Engineer: How does a nanobody grip a helical surface where charged side chains, which favor water, lie beside aliphatic and aromatic ones, which favor burial? That is the problem posed by this site on a DUF2521 family protein from Priestia.

The target is: MTVITTFKERRREKEMKYERKVMSGISLEKLYKEMMRYFQPLMFYSTKNNRSVEEGCLDIAVEAFLLGAKYSRFGYYGEQEEKVRARSEKEGKKLVSALFDYLSFWTEDHYELPTGDGLYMLCEAYVDGWWTEGFRFGKKRYALKLS

The starting nanobody is: QVQLVESGGGLVQAGGSLRLSCAVSGRTSRLSIMGWFRQAPGKEREFVAGIDLSGGSTYVADSAKGRFTISRDNAKNSVYLQMDSLKPEDTALYYCAALPVDIEGLYYRPGLYYYWGQGTQVTVSS

Modelled complex:
């Protein structure tokens, strides 16, 4: 359907514009440090493309941060962090699932690495951590915008 | 596994046109999204255009809107990038990439694509 396609295209365009505004809140050093903290074993044992595993993790981190920032206005107006997190739950699960599927694909040949529920839990924690960073950054930025 | 082979690159004057092709082989029935990315010297890969293989929806980066069109030919297992009104800043190595999962809203992220072609050079002279 052309209408649905156009709507998704416009929404993506607005998200990219907002994304540029919020990117100043992300440290490349912190992105790599957190990636290694969660996924160091997977970084060393990738069998298909070492750079691809790293890049995917970084892309998901950025998306999780942006998602948290996207919803930060609710927190600025008084909603508790946990309730705001619940508002974005469907979008957050998409990020977790995308990361989990991606990492499972690249590590399936290494049975010594975390898999299944263990890997999924790592993906959840990683995404949640970056969501929280984005949420808190976005609340701070929104407060400054209104002053 | 999936293999992608780009073709159709070359040298063209500003204002000209080129059509890039991406021949797709292997387990193509499992693909969900196809994308075109480009990388200029010293720059990161950037999204150019993408197509959702199930519904035919297309997406084009702001820098290419109105000038580039992505399409596909299921009979030939090929995806195309028609590039019109080319500018010197369009000069780059153009890559075809494939994604076996529908990750709505994430199609512009190169790190999430599983399969990549070798790239085809597009050079636009002024």

Analyst: The structures and the effects on binding are all computed, and none has been tested experimentally. Numbering runs sequentially along each chain, without an antibody scheme, and residues are the binder's unless marked as the target's.

Engineer: In CDR3, Ile103 grazes target Ala98, the Gly111 backbone hydrogen-bonds to target Asp59 and Tyr102, and Tyr114 rests on target Tyr102 and Phe105. Should I expect Ile103Met, Gly111Asn and Tyr114His to boost binding?

Analyst: No, expect a steep decline. The mutant has no reliable modelled pose. Possibly a side chain at 111 crowds a close backbone approach, but the three replacements cannot be separated.

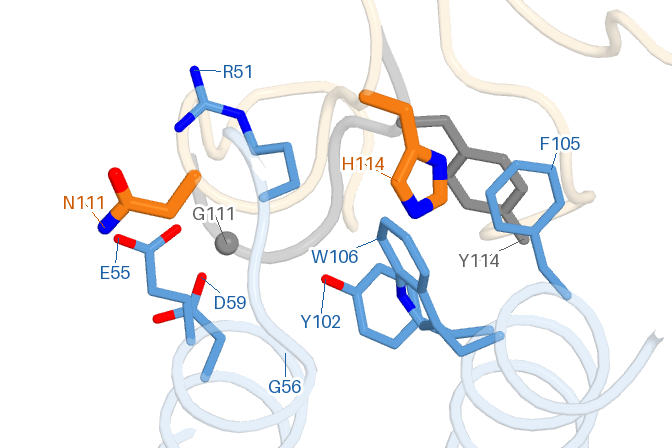
Tyr114His and Gly111Asn near target Asp59, Tyr102 and Phe105, with old side chains gray, new ones orange and target residues blue. The close-ups each come from a single predicted structure, whose polar contacts are dashed; a bond that most other predictions lack is treated as absent in the text.

Engineer: Back on the starting design, Arg109 lies against target Asp59 and Val62 and forms a salt bridge with target Glu63. Would you expect Arg109Leu with Tyr114His to destabilise the complex?

Analyst: No, the complex is likely stabilised, and this becomes the working design. In a shifted pose, Leu109 meets target Asp59 and Glu63, while His114 hydrogen-bonds to the backbone of target Tyr102 and contacts target Tyr102, Phe105 and Trp106. The smaller ring may fit that aromatic cluster better, though either replacement could be responsible.

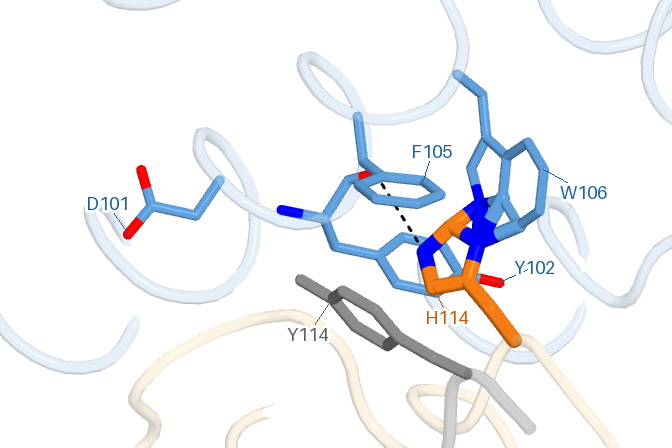
Tyr114His beside target Tyr102, Phe105 and Trp106.

Engineer: Thr58 in CDR2 has no steady contact, and Leu109 leans on target Asp59 and Glu63. I claim the mutant with Thr58Asn and Leu109Tyr binds better than the working design. Agree or disagree?

Analyst: Disagree; it is predicted to bind worse. No dependable pose emerges, so it is only a guess that tyrosine is too broad for position 109.

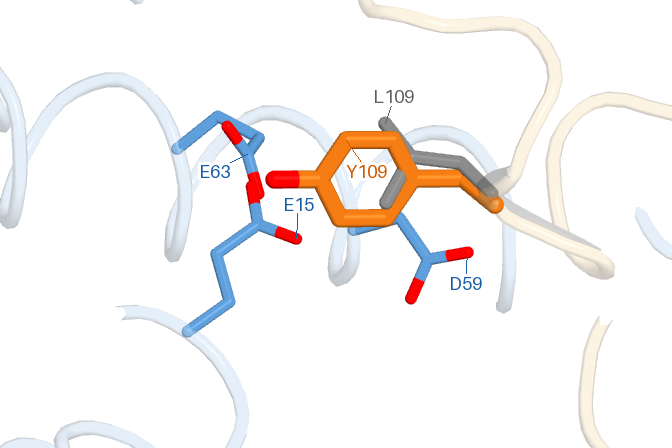
Leu109Tyr laid onto the earlier pose, near target Asp59 and Glu63.

Engineer: Glu104 now just brushes target Lys94, and His114 sits in the aromatic cluster. Do Thr58Tyr, Glu104Trp and His114Leu disrupt association?

Analyst: Yes, modelled association is disrupted. The pose moves, and Trp104 meets target Ser97 and Ala98 and hydrogen-bonds to target Asp101, while Tyr58 finds no partner. Leu114 keeps target Phe105 and Trp106 but loses target Tyr102, which may outweigh the new contacts.

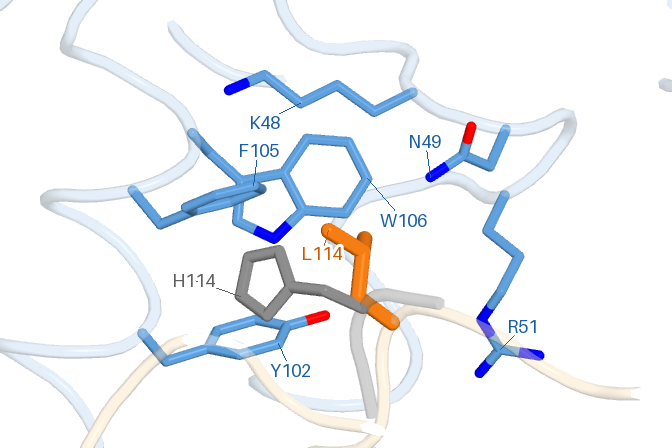
His114Leu near target Tyr102, Phe105 and Trp106.

Engineer: Tyr108 hydrogen-bonds to target Glu63, which Leu109 also touches. Up, down, or flat: binding after Tyr108Phe and Leu109Val?

Analyst: Down, by prediction. Phe108 lacks the bonding hydroxyl and scarcely reaches target Glu63, and the shorter Val109 retains only target Asp59. Loosening both contacts with that glutamate probably contributes.

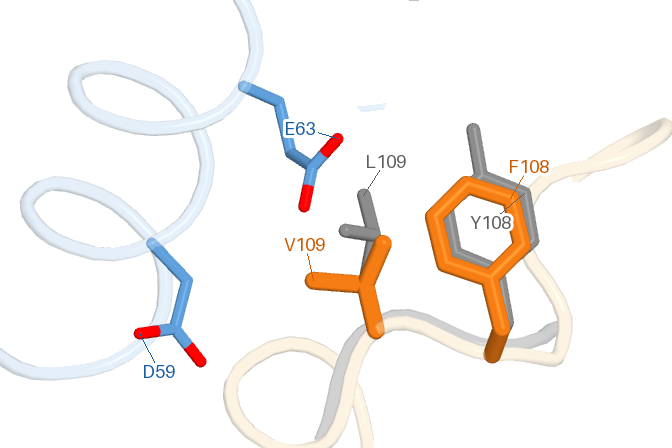
Leu109Val and Tyr108Phe near target Asp59 and Glu63, with the old binder laid onto the new pose.

Engineer: Leu106 rests on target Leu95, and Pro110 skims target Asp59. Should I expect Leu106Tyr and Pro110Ala to boost binding?

Analyst: Yes, a boost is likely, and both join the working design. Tyr106 spans target Lys94, Leu95 and Ala98, while Ala110 still skims target Asp59. The ring plausibly covers more nonpolar helix surface, although the shifted pose loses the salt bridge from framework Arg45 to target Glu55.

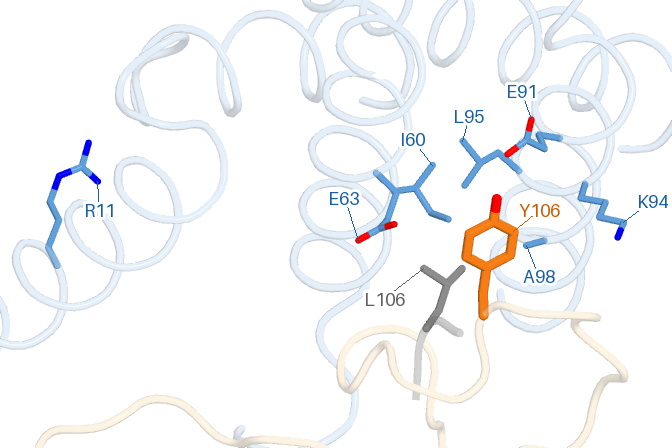
Leu106Tyr beside target Lys94, Leu95 and Ala98.

Engineer: Gly105 has no steady partner, and Tyr106 covers that helical patch. Would you expect Gly105Glu and Tyr106Thr to destabilise the complex?

Analyst: Yes, it is likely destabilised, and badly. The mutant cannot be placed with confidence. Losing the ring is a plausible cause, but this pair does not isolate it.

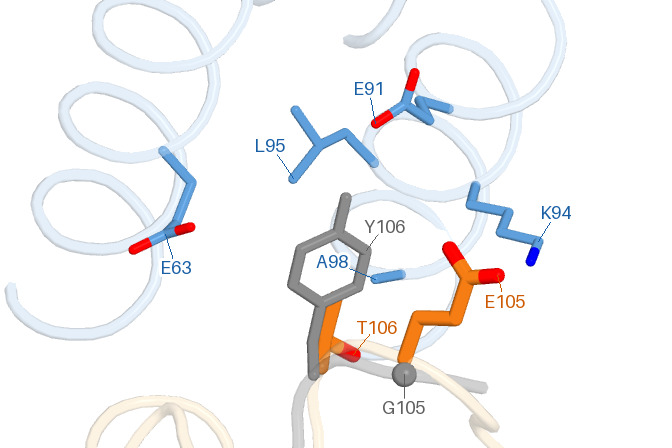
Tyr106Thr and Gly105Glu laid onto the earlier pose, near target Lys94, Leu95 and Ala98.

Engineer: Asp102 grazes target Asp101, and Tyr108 both leans on and hydrogen-bonds to target Glu63. I claim Asp102Asn with Tyr108Arg makes a better binder. Agree or disagree?

Analyst: Disagree; computed binding is worse. Asn102 stays marginal and Arg108 hardly reaches target Glu63, though Arg45 regains its salt bridge. An opposite charge nearby apparently does not guarantee an ion pair.

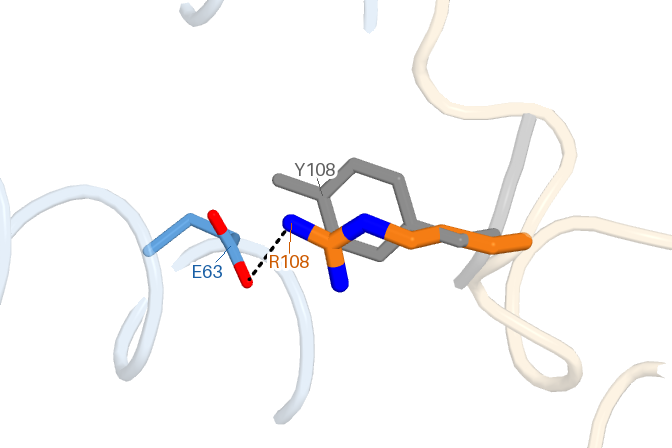
Tyr108Arg beside target Glu63.

Engineer: Take Asp102Asn and Tyr108Arg again, adding Gly105Glu at the unengaged glycine. Does that disrupt association?

Analyst: Yes, association is predicted to be weaker than in the working design. Asn102 has no steady contact, yet Glu105 forms a salt bridge with target Lys94, and Arg108 another with target Glu63. These contacts do not explain the decline, though exposed ion pairs often yield little net energy.

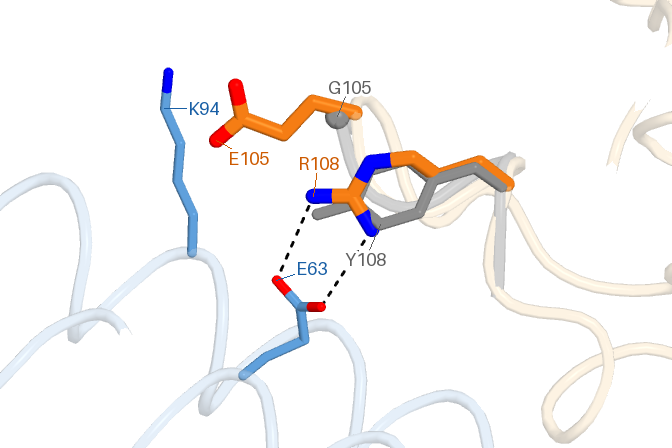
Tyr108Arg and Gly105Glu with target Glu63 and Lys94.

Engineer: Arg30 in CDR1 forms a salt bridge with target Glu108, and His114 touches the three target aromatics. Up, down, or flat after Arg30His and His114Trp?

Analyst: Predicted binding is far down, with no trustworthy pose. The short, mostly neutral histidine may forfeit the salt bridge, and tryptophan may overfill the space at 114.

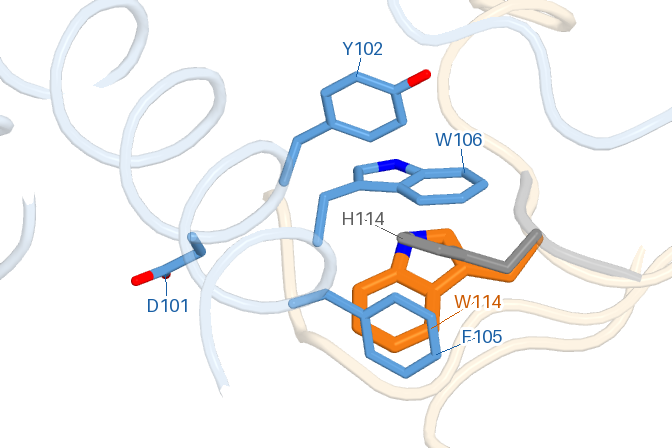
His114Trp laid onto the earlier pose, near target Tyr102, Phe105 and Trp106.

Engineer: Arg30 pairs with target Glu108, and the Gly111 backbone bonds to target Asp59 and Tyr102. Should I expect a boost from Arg30Gln and Gly111Lys?

Analyst: No, expect a large decline. No convincing pose is found. Glutamine removes the charge at 30, and lysine may hold the backbone at 111 away from its partners, despite the acidic surroundings.

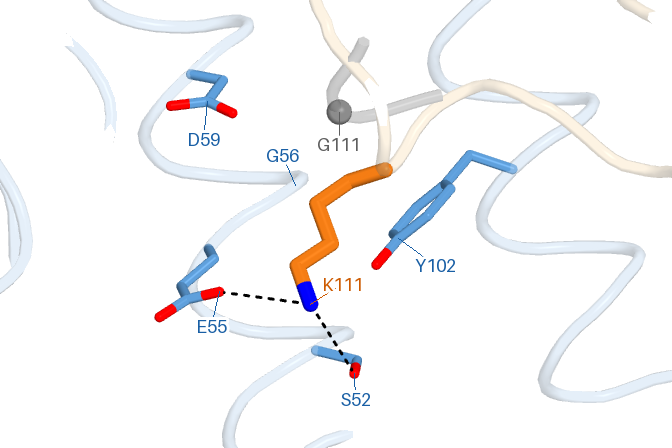
Gly111Lys near target Gly56, Asp59 and Tyr102.

Engineer: Tyr108 bonds to target Glu63, and Ala110 lightly touches target Asp59. Would you expect Tyr108Asn and Ala110Asn to destabilise the complex?

Analyst: Yes, severe destabilisation is likely. The pose is too uncertain to show contacts. Asparagine may be too short at 108, or may disturb the loop at 110.

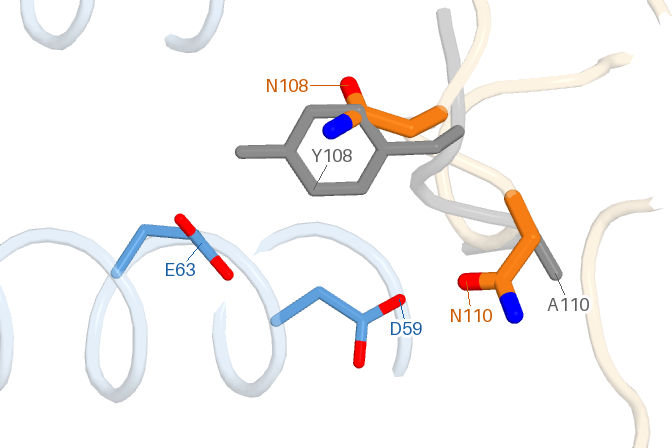
Tyr108Asn and Ala110Asn laid onto the earlier pose, near target Asp59 and Glu63.

Engineer: Early in CDR3, Leu99 has no lasting contact and Pro100 lies against target Phe105. I claim Leu99Ala with Pro100Gly binds better. Agree or disagree?

Analyst: Agree, it is predicted to bind better, and both are carried forward. Ala99 remains unengaged, Gly100 only brushes target Phe105, and contacts with target Ala98 and Gly56 are lost by Ile103 and Leu112 respectively. The contacts do not explain the gain; perhaps the loop is less strained.

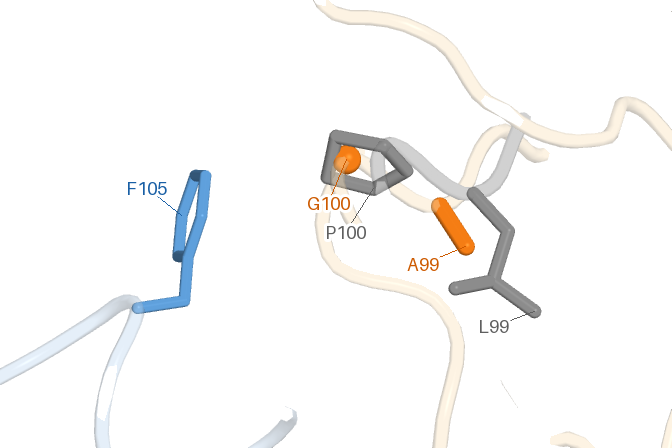
Pro100Gly and Leu99Ala near target Phe105.

Engineer: Ser32 and Ile33 in CDR1 lack steady target contacts, as does Gly105. Do Ser32Gly, Ile33Ala and Gly105Glu disrupt association?

Analyst: No, modelled association is promoted, and all three enter the working design. The pose adjusts, Glu105 forms a salt bridge with target Lys94, and Tyr108 settles against target Glu63. The bridge may help, but Glu105 also appears in two earlier losing mutants. Gly32 and Ala33, still without contacts, could matter indirectly.

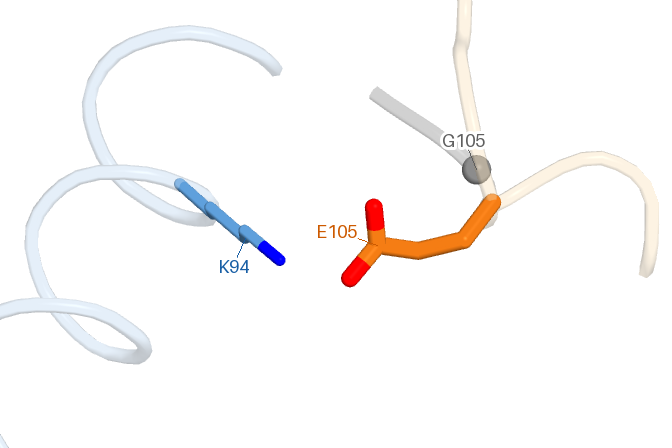
Gly105Glu beside target Lys94.

Engineer: Tyr108 holds target Glu63, and His114 meets the aromatic cluster. Up, down, or flat after Tyr108Asn and His114Tyr?

Analyst: Sharply down, in the prediction. Asn108 loses contact, and Tyr106 slips off target Ala98 as the pose moves. Tyr114 touches the same three aromatics, so position 108 is a suspect, though the larger ring could also drive the shift.

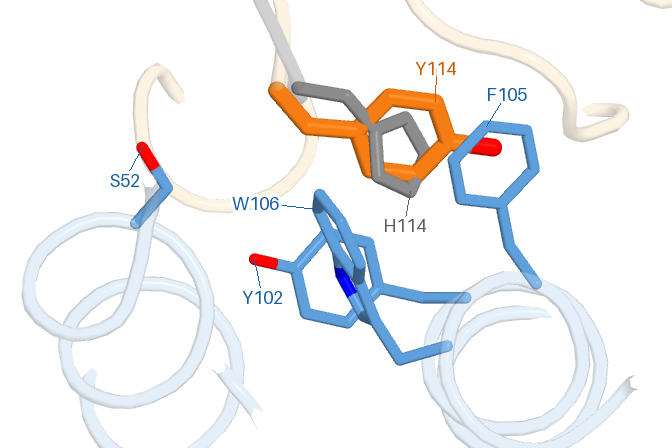
His114Tyr beside target Tyr102, Phe105 and Trp106.

Engineer: Leu31 in CDR1 has no regular partner, while Tyr108 has target Glu63. Should I expect Leu31Ile and Tyr108Arg to boost binding?

Analyst: No, expect essentially no change, so the working design stays. Neither new residue makes steady contact in the altered pose. The hydrogen bond to target Glu63 therefore seems dispensable here, and its loss alone cannot explain the asparagine mutants.

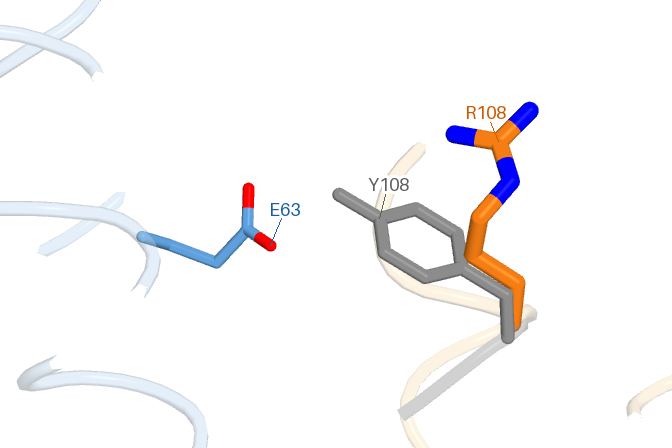
Tyr108Arg with target Glu63.

Engineer: Tyr106 covers target Lys94, Leu95 and Ala98, while Tyr107 has no steady contact. Would you expect Tyr106Thr and Tyr107Lys to destabilise the complex?

Analyst: Yes, it is likely destabilised. Thr106 keeps only target Ala98, and Lys107 finds no partner. Arg30 gains a hydrogen bond to the backbone of target Phe105, but that seemingly cannot offset the reduced coverage.

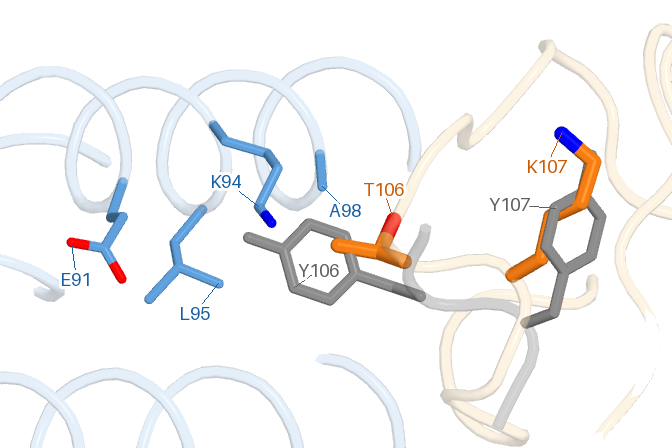
Tyr106Thr and Tyr107Lys near target Lys94, Leu95 and Ala98.

Engineer: Starting from those same contacts at 106 and 108, I claim Leu31Ile, Tyr106Thr and Tyr108Arg together make a better binder. Agree or disagree?

Analyst: Disagree; it is expected to bind worse. Arg108 forms a salt bridge with target Glu63, but Thr106 again reaches only target Ala98. Since the other two replacements are about neutral as a pair, this points to the loss of the Tyr106 ring.

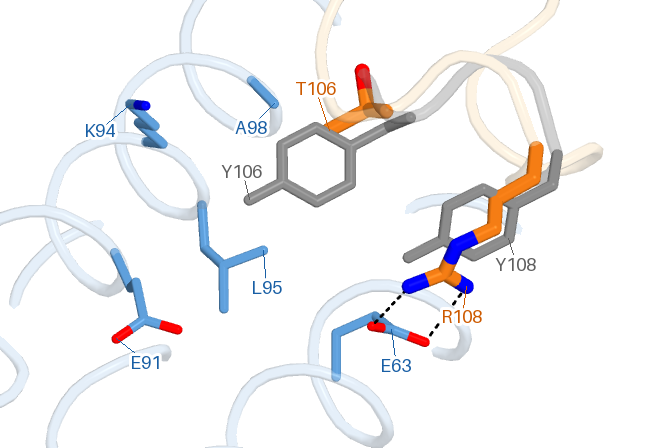
Tyr106Thr and Tyr108Arg near target Glu63, Lys94, Leu95 and Ala98.

Engineer: Which design is best overall?

Analyst: The one carrying Ser32Gly, Ile33Ala, Leu99Ala, Pro100Gly, Gly105Glu, Leu106Tyr, Arg109Leu, Pro110Ala and Tyr114His. It is predicted to bind far better than the start, with moderate confidence in its interface.

Its sequence is: QVQLVESGGGLVQAGGSLRLSCAVSGRTSRLGAMGWFRQAPGKEREFVAGIDLSGGSTYVADSAKGRFTISRDNAKNSVYLQMDSLKPEDTALYYCAAAGVDIEEYYYLAGLYHYWGQGTQVTVSS

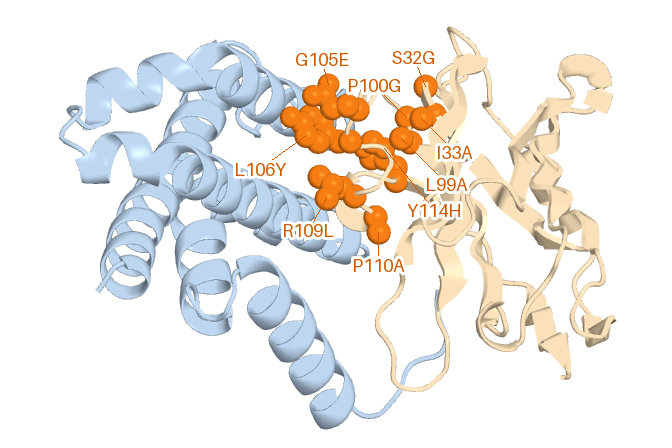
The final complex, with the target pale blue, the binder pale orange and side chains that differ from the start as orange spheres.

Engineer: What does this target want from a binder?

Analyst: The predictions favor an interface carried by CDR3. The best-supported preference is a broad ring, Tyr106, across target Lys94, Leu95 and Ala98. They also favor glycine at 111, whose backbone bonds to target Gly56, Asp59 and Tyr102, and a compact polar ring, His114, against target Tyr102, Phe105 and Trp106. Val101, Leu112 and Tyr115 add packing around that cluster. Leu109 and Tyr108 cover target Glu63, though arginine at 108 is tolerated in one setting.

Charged partners complete the modelled interface: Arg30 for target Glu108, Arg45 for target Glu55 and Glu105 for target Lys94. Small residues at 32, 33, 99 and 100 accompany predicted gains, perhaps through loop shape.

The predictions disfavor threonine at 106, along with mutants that add a side chain at 111, put asparagine at 108, or replace Arg30, Leu109 or His114. Most of those warnings rest on combined replacements, so individual blame is uncertain. Extra salt bridges alone do not ensure better predicted binding.